# An antibody Fv against the loops of alkylmercury lyase

The surface of alkylmercury lyase that this Fv covers is mostly loop, with a helix along one edge. The heavy chain (HC) lies across a long loop segment that offers exposed backbone, leucines and a few charges, while the light chain (LC) sits where the end of that segment meets the helix.

Target sequence: MDIELLVVNDCPSQETAAALLRHVLDEAGLPGTPIRTVTVTSQRQAEGLGFTGSPTIRIDGRDPFAEPGRPAGLSCRLYPTASGLAGLPEPGPLRQALERAARTPHT

Starting Fv: VH: QVELVQSGAEVKKPGESLKISCKGSGYSFTYSMIGWVRQAPGKGLEWMGIISMDYSVTRYSPSFQGQVTISADKSISTAYLQWSSLKASDTAMYYCATYGSRSRVLYYWGQGTLVTVSS VL: DIALTQPASVSGSPGQSITISCTGTSSDIRVYAFGSWYQQHPGKAPKLMIYDENKRPSGVSNRFSGSKSGNTASLTISGLQAEDEADYYCSSTNYFTLITVFGGGTKLTVL

The predicted pose of the binder on its target:
Amino acid sequence: MDIELLVVNDCPSQETAAALLRHVLDEAGLPGTPIRTVTVTSQRQAEGLGFTGSPTIRIDGRDPFAEPGRPAGLSCRLYPTASGLAGLPEPGPLRQALERAARTPHT
Amino acid sequence: QVELVQSGAEVKKPGESLKISCKGSGYSFTYSMIGWVRQAPGKGLEWMGIISMDYSVTRYSPSFQGQVTISADKSISTAYLQWSSLKASDTAMYYCATYGSRSRVLYYWGQGTLVTVSS
Amino acid sequence: DIALTQPASVSGSPGQSITISCTGTSSDIRVYAFGSWYQQHPGKAPKLMIYDENKRPSGVSNRFSGSKSGNTASLTISGLQAEDEADYYCSSTNYFTLITVFGGGTKLTVL
Repeated sequence: MDIELLVVNDCPSQETAAALLRHVLDEAGLPGTPIRTVTVTSQRQAEGLGFTGSPTIRIDGRDPFAEPGRPAGLSCRLYPTASGLAGLPEPGPLRQALERAARTPHT
Repeated sequence: QVELVQSGAEVKKPGESLKISCKGSGYSFTYSMIGWVRQAPGKGLEWMGIISMDYSVTRYSPSFQGQVTISADKSISTAYLQWSSLKASDTAMYYCATYGSRSRVLYYWGQGTLVTVSS
Repeated sequence: DIALTQPASVSGSPGQSITISCTGTSSDIRVYAFGSWYQQHPGKAPKLMIYDENKRPSGVSNRFSGSKSGNTASLTISGLQAEDEADYYCSSTNYFTLITVFGGGTKLTVL
């Protein structure tokens, strides 16, 4: 399982996002899974990655919260959650995405 | 060049409903976030909540959850603040403001809408 | 949730420098966009003066500067002018919940 945390330079939520992801990995029975941080520094890089804002989480190269048609860019990422608008995904849906990826491994 | 224009002043009685508006121009509003801020007479600024224009999804201040409704119509670049039953304590100036695209600050502000609720 | 504490008032003479403090009460300040400042003249909408701790929007005088140390953000106004007389609010936004909070405001008087 390949876990990436995509952020812009000096993203203030990077540490909080990494902590959330670590916590949810532990709950999902995946302790010690490495998280690779990728810094997105240009609009061209954002477009090439399909990066729609900071922070973005990728599981095996896919953003489980991706939304079609949203423009790529060096902006703050938004998550429309069951609890309302947020700057990070909720732990439950994130855990479900990780558990699904653990059951259907990709290489 | 960004401009937020709010609806005009309102004089209401307790128990009446009200919906005030905030219309944006000079900027693409599709991916904008609009915040609402209350200021009671002689008092400080109170953040009420935020809406994403494209999602039409909100987050409320705990102090205002269940007290007001924030909504949007992205087809006309307009956000709304709405009460089902006004109280005298709702007498205040109400501002809308946009959040910056790369920061979570209220960058551009509307002129304010004065709401007066009295018997 | 974070609470932001500001002095109720500060004063200074023309040409002096003054500093307005804003102290957050949360032990986990890292989850907040902390250190933004708004100026409000009577009867007018607030105006953003400082964001991201120390950055100025276009059109804001370099007499306004921001800093942060631990849980305390500071707004410094150098070369104080009569037009600087206003109310000043610090603000923070929770990056996870998007909840924004203002301090109680500081009235600056120029004597």

All structures here are predicted, and the effect of each mutation is inferred from a computed assessment of the interface, with nothing measured. Binder residues carry HC or LC, and residues without a prefix belong to the target. Numbering is sequential along each chain and follows no antibody scheme. Each variant is built on the running best and compared with it.

## The heavy-chain loops

Looking at HC R104L, the predicted binding verdict is unfavorable. In the starting design this CDR-H3 arginine lies against C76 and hydrogen-bonds to the backbone of R77. With leucine the Fv cannot be placed reliably, so there are no new contacts to read. A short, branched side chain may fit this stretch of loop less well than a long one with a flat end.

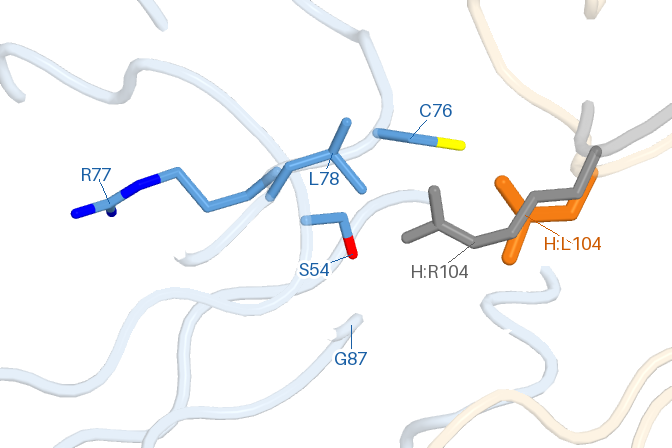
HC R104L beside C76, R77 and L78, with the old side chain in gray, the new one in orange and target residues in blue. In every panel, a dashed line is a polar contact in that particular model; a bond that most other predictions lack is treated as absent in the text.

The thing to know about HC Y55R is that it greatly strengthens the predicted interaction with the target. The CDR-H2 tyrosine hydrogen-bonds to E67 and rests against E67, R70 and P80. Arginine keeps those neighbors and forms a salt bridge with E67, which probably outweighs the cost of approaching the positive R70. Elsewhere, HC R59 settles against S83, LC R30 gains a backbone hydrogen bond with T16, and LC Y95 bonds to the backbone of P12. This variant becomes the running best.

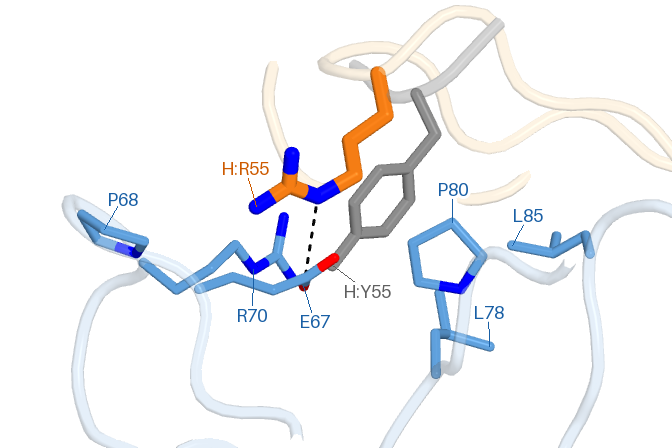
HC Y55R among E67, R70, L78 and P80.

## CDR-L3 and the edge of the helix

Following HC R59Y, LC D52I and LC Y95I, the Fv is predicted to bind far more weakly. In the running best, HC R59 hydrogen-bonds to the backbone of S83 and L85, LC D52 in CDR-L2 grazes P12, and LC Y95 in CDR-L3 covers P12, S13 and T16. The variant has no dependable pose, and the loss cannot be assigned to any one mutation.

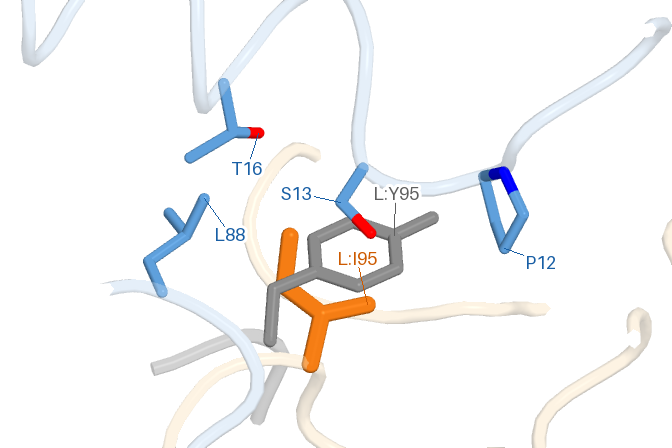
LC Y95I with P12, S13, T16 and L88.

For LC Y95L alone, the computed verdict on binding is favorable. Leucine gives up the tyrosine's hydrogen bond to the P12 backbone and only brushes P12, S13, T16, G87 and L88. These lighter contacts do not explain the gain, although a smaller nonpolar residue may be easier to accommodate between helix and loop. The mutation joins HC Y55R in the running best.

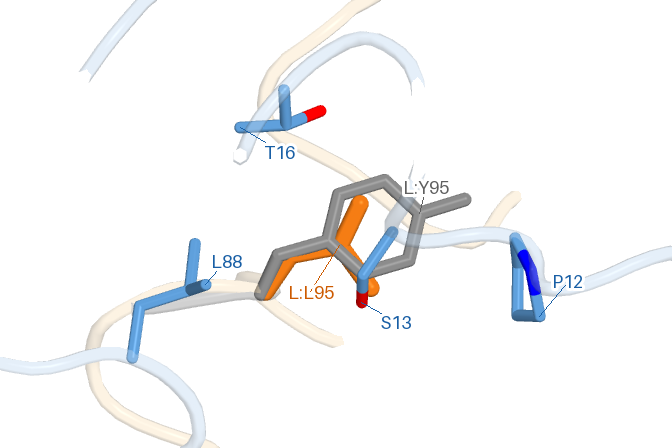
LC Y95L with P12, S13, T16 and L88.

## The charged patch and the loop under CDR-H3

HC R55E weakens the modelled interaction. The arginine pairs with E67 and leans on L78 and P80, whereas glutamate loses those contacts and puts a negative charge beside E67. HC R59 also eases off S83, while HC R102 gains a hydrogen bond to the L74 backbone. Although R70 is nearby, E67 appears to set the charge preference here.

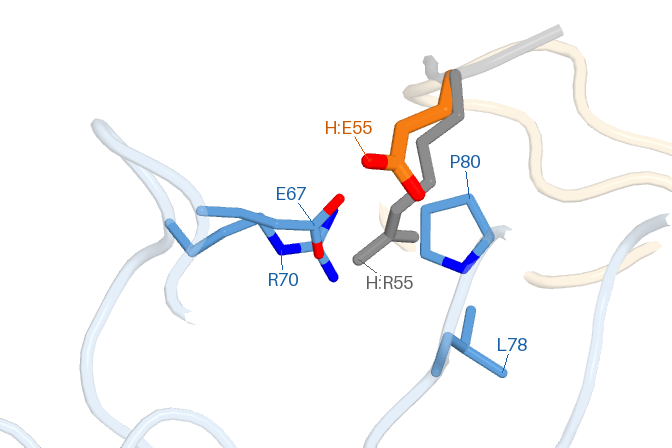
HC R55E near E67, R70, L78 and P80.

With HC R102W, the Fv is expected to bind more weakly. This CDR-H3 arginine rests on L74, and tryptophan keeps that contact while spreading onto V8 and S75. Touching more of the target does not help, and the contacts leave the reason unclear.

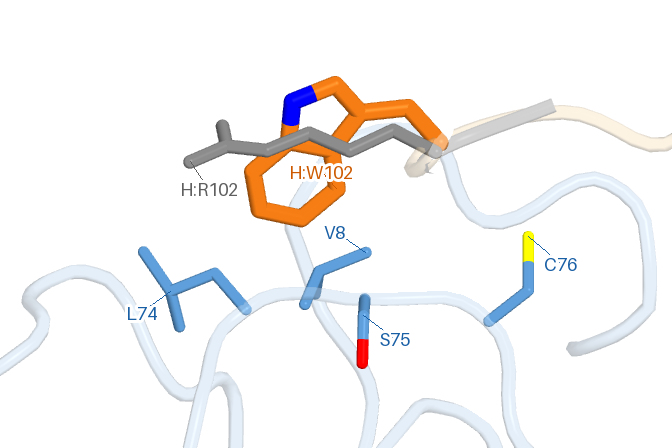
HC R102W with V8, L74, S75 and C76.

Looking at HC R104F, the predicted verdict is about neutral, and the running best stays as it is. Phenylalanine loses the hydrogen bond to the R77 backbone but stays against C76 and adds L78, while HC R102 bonds to the L74 backbone. The bond to R77 therefore seems replaceable. Since leucine fares worse, the position may favor reach and a flat face, which guanidinium and phenyl groups both supply.

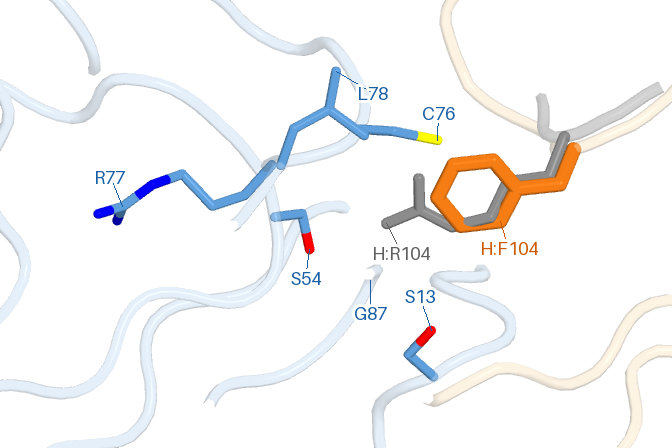
HC R104F beside C76, R77 and L78.

Together, HC T58I, HC S101V and HC S103T greatly weaken the predicted interaction. The main-chain hydrogen bonds from HC 58 to L85 and from HC 101 to C76 survive, the valine adds a contact with S75, and HC 103 still only skims C76. The visible loss is that HC R55 leaves L78, which hardly explains so large a drop. The added bulk may crowd places where the backbones run close together, but no mutation is isolated.

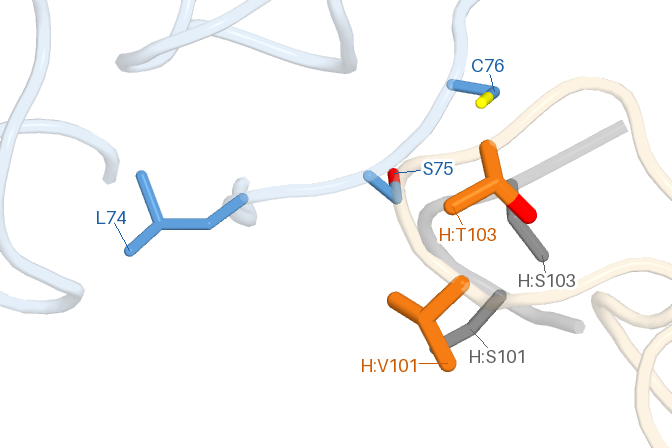
HC S101V and HC S103T along L74, S75 and C76.

Following HC S101W, modelled binding is weaker. Tryptophan keeps the serine's main-chain pairing with C76, and its ring finds nothing on the target to lie against. The contacts offer no explanation, though a large side chain could strain CDR-H3 while giving nothing back.

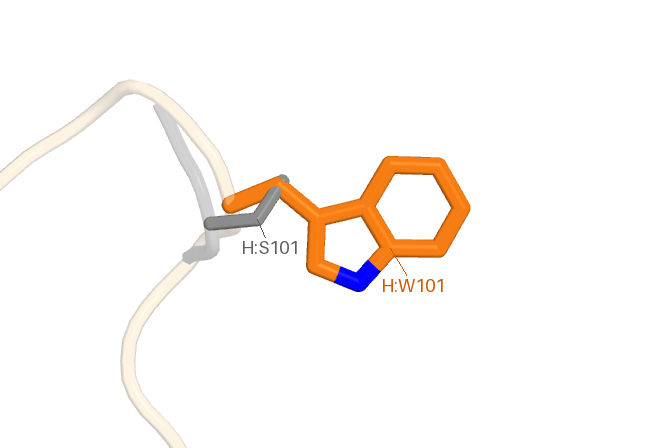
HC S101W, with no target residue close enough to be drawn.

## Around L85 and the flanking CDR1 loops

For HC Y31N, HC V57A and LC I29V, the computed binding verdict is roughly neutral, and none is carried forward. HC Y31 lies against R70 and P71, which asparagine scarcely reaches. Alanine at HC 57 keeps L85 but loses P80 and G84, HC R59 loosens against S83, and LC 29 has no lasting target contact either way. The lost packing may be of modest value, or opposing effects may cancel.

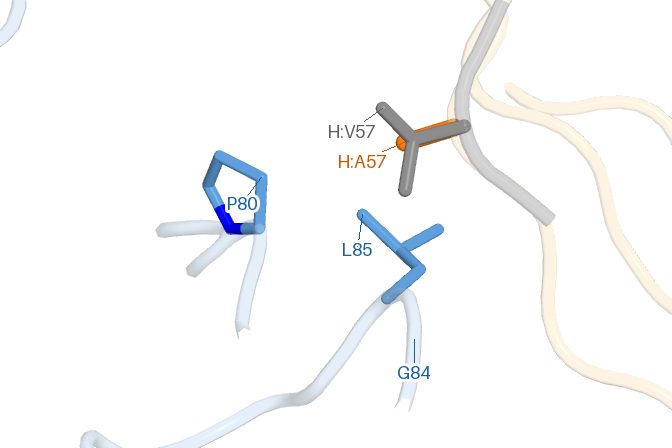
HC V57A next to P80, G84 and L85.

The thing to know about HC Y31H, HC R59G and HC R104E is that together they sharply weaken the predicted interaction. No trustworthy pose remains, so only the old contacts can guide us. Histidine replaces the ring against R70 and P71, glycine removes the side chain that bonds to S83 and L85, and glutamate cannot donate a hydrogen bond to the R77 backbone. Any of these could contribute.

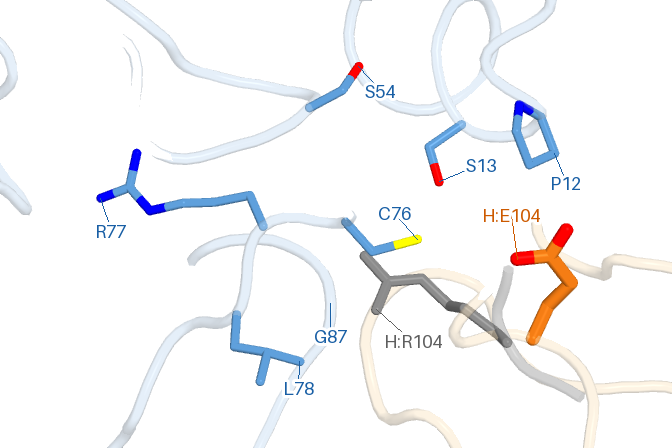
HC R104E, laid onto the earlier design's pose, with C76, R77 and L78.

Following HC R55F, HC R59K and LC R30I, the Fv is predicted to bind more weakly. Phenylalanine touches E67, R70 and P80 but cannot form the salt bridge. Lysine bonds to the S83 backbone and contacts L85 without bonding to it. Isoleucine keeps the backbone bond with T16 and adds contact with E15, and HC R102 gains its bond to L74. The lost polar interactions of the HC arginines are plausible causes, though their shares are unknown.

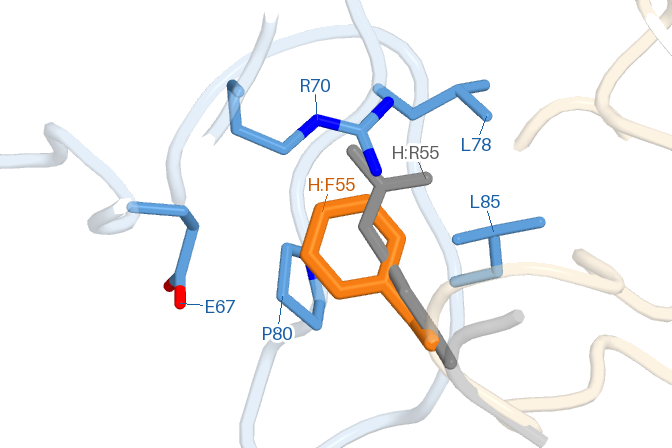
HC R55F among E67, R70, L78 and P80.

Looking at HC T58F, the modelled binding verdict is unfavorable. The main-chain hydrogen bond with L85 persists and the ring adds no contact. Elsewhere HC R55 comes away from L78, while HC R102 bonds to the L74 backbone. HC R55 also loses L78 in the variant containing HC T58I, so bulk here may disturb the seating of CDR-H2.

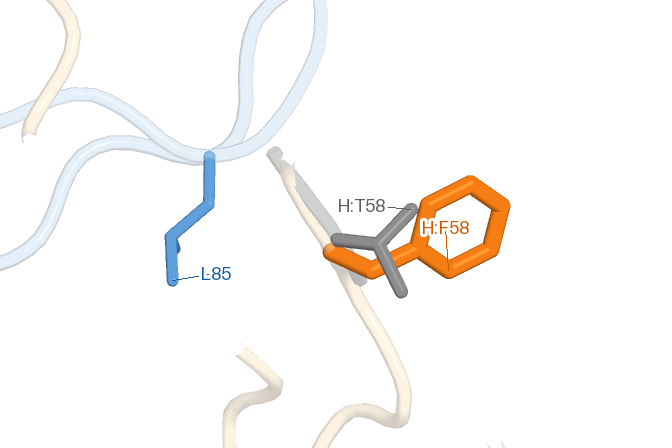
HC T58F beside L85.

The combination of HC M33L, HC S52I and LC R30G greatly weakens the computed interaction. Beforehand, HC M33 meets L78, HC S52 sits against L85, and LC R30 has its backbone bond with T16. Afterward the Fv's placement is too uncertain to interpret. Isoleucine might crowd L85, or glycine might loosen CDR-L1, but neither is tested alone.

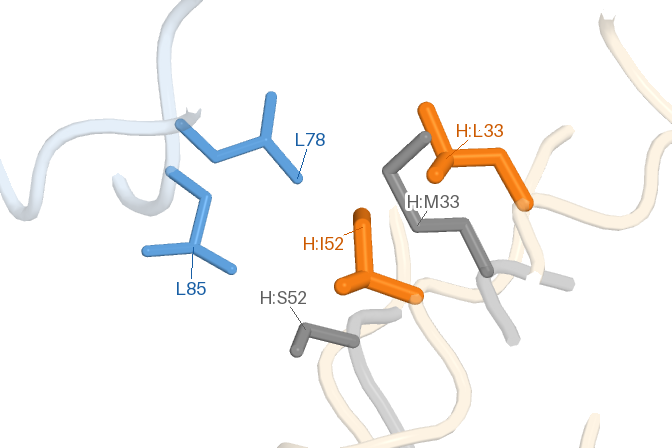
HC S52I and HC M33L with L78 and L85.

With HC R55S, LC R30I and LC F96E, expected binding is weaker. Serine makes no stable contact, so the E67 salt bridge goes, while isoleucine again touches E15 and keeps the bond with T16. LC F96 lies against T16, L20 and L88. Glutamate retains T16 and the main-chain bond with G87 but loses both leucines. A carboxylate is a poor match for that greasy patch, although its effect cannot be separated from the others.

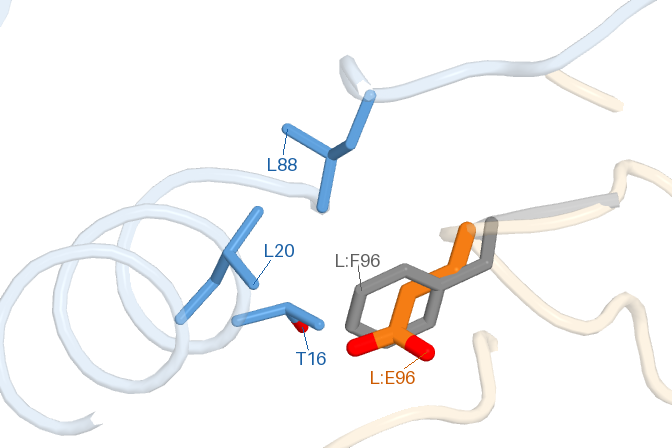
LC F96E with T16, L20 and L88.

For HC R59F, the predicted verdict on binding is strongly unfavorable. The arginine runs along S83 and G84 and hydrogen-bonds to the backbone of S83 and L85. Phenylalanine has no side-chain donor, and the complex no longer takes up a reliable pose. This single mutation suggests that the arginine anchors the loop, consistent with the losses in the combined variants that put tyrosine, glycine or lysine here.

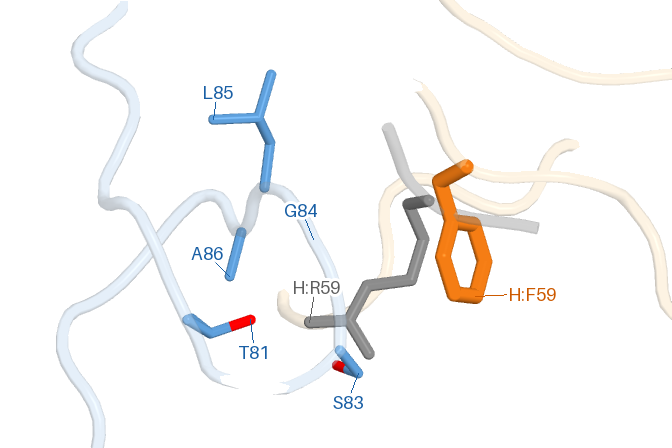
HC R59F beside S83, G84, L85 and A86.

The thing to know about HC Y31N, HC M33S and LC V31N is that together they strengthen the predicted interaction. HC 31 withdraws from R70 and P71, and serine at HC 33 only grazes L78 and L85, where methionine presses on L78. LC 31 stays at the fringe of T16, and LC L95 now settles against P12. The contacts do not clearly explain the gain, though a trimmer CDR-H1 may let the Fv seat better. HC Y31N also occurs in a neutral combination, and no single mutation can take the credit. All three enter the running best.

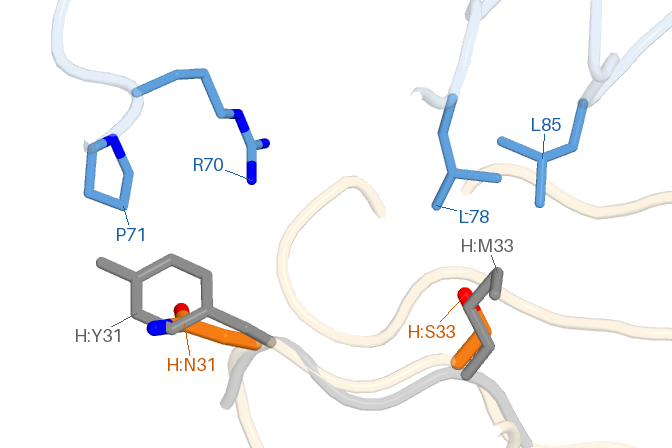
HC M33S and HC Y31N with R70, P71, L78 and L85.

Following HC T58S, the Fv is predicted to bind about as strongly as before, and threonine stays. Serine makes the same main-chain hydrogen bond with L85. The threonine's methyl group seems dispensable, as suits a position that works through its backbone and accepts small side chains.

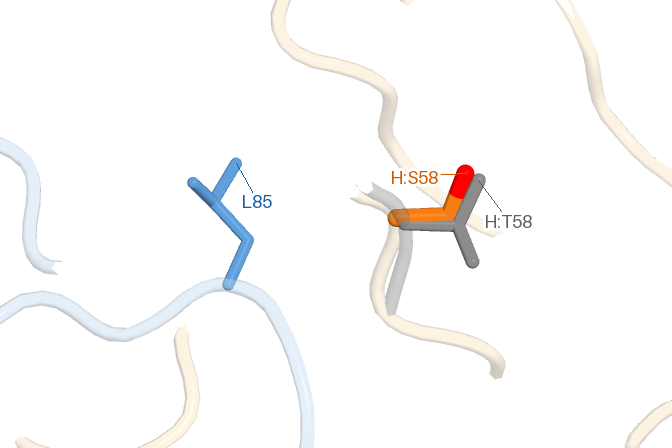
HC T58S beside L85.

## The whole interface

The best design overall carries HC Y31N, HC M33S, HC Y55R, LC V31N and LC Y95L. Its predicted binding is far better than that of the starting Fv, and its interface is modelled with confidence.

Final Fv: VH: QVELVQSGAEVKKPGESLKISCKGSGYSFTNSSIGWVRQAPGKGLEWMGIISMDRSVTRYSPSFQGQVTISADKSISTAYLQWSSLKASDTAMYYCATYGSRSRVLYYWGQGTLVTVSS VL: DIALTQPASVSGSPGQSITISCTGTSSDIRNYAFGSWYQQHPGKAPKLMIYDENKRPSGVSNRFSGSKSGNTASLTISGLQAEDEADYYCSSTNLFTLITVFGGGTKLTVL

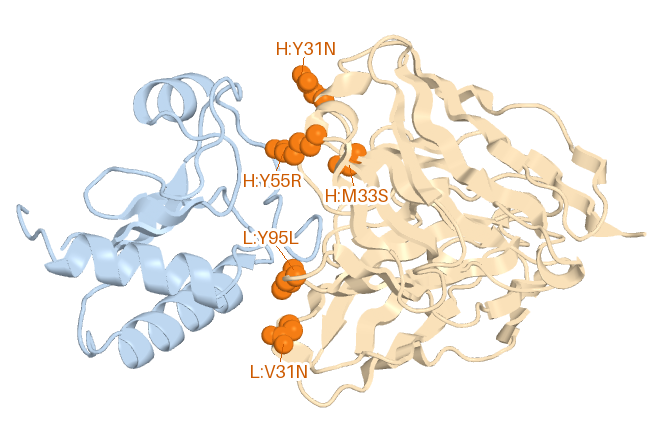
The final complex, with the target in pale blue, the binder in pale orange and side chains that differ from the start as orange spheres.

The predictions most clearly favor arginine at HC 55, paired with E67, and at HC 59, bonded to the backbone of S83 and L85. Salt bridges from HC D54 to R70 and from LC K55 to D10 also appear in the final model, though no variant tests them. In CDR-H3, arginine is preferred to tryptophan at HC 102, while HC 104 accepts arginine or phenylalanine but does less well with leucine.

Where the binder pairs backbone with backbone, at HC 58 with L85 and HC 101 with C76, small polar side chains are favored. L85 itself is surrounded by HC I50, HC S52, HC V57 and LC L98, a largely nonpolar setting. Near the helix, leucine is preferred to tyrosine at LC 95, and LC F96 appears well matched to L20 and L88. Smaller polar residues at HC 31 and HC 33 are supported only as part of a combination.

The predictions argue against a negative charge facing E67, against replacing HC R59, and against adding bulk at HC 58, HC 101 or HC 102. On this surface they favor matched charges and hydrogen bonds to exposed backbone over simply covering more of the target.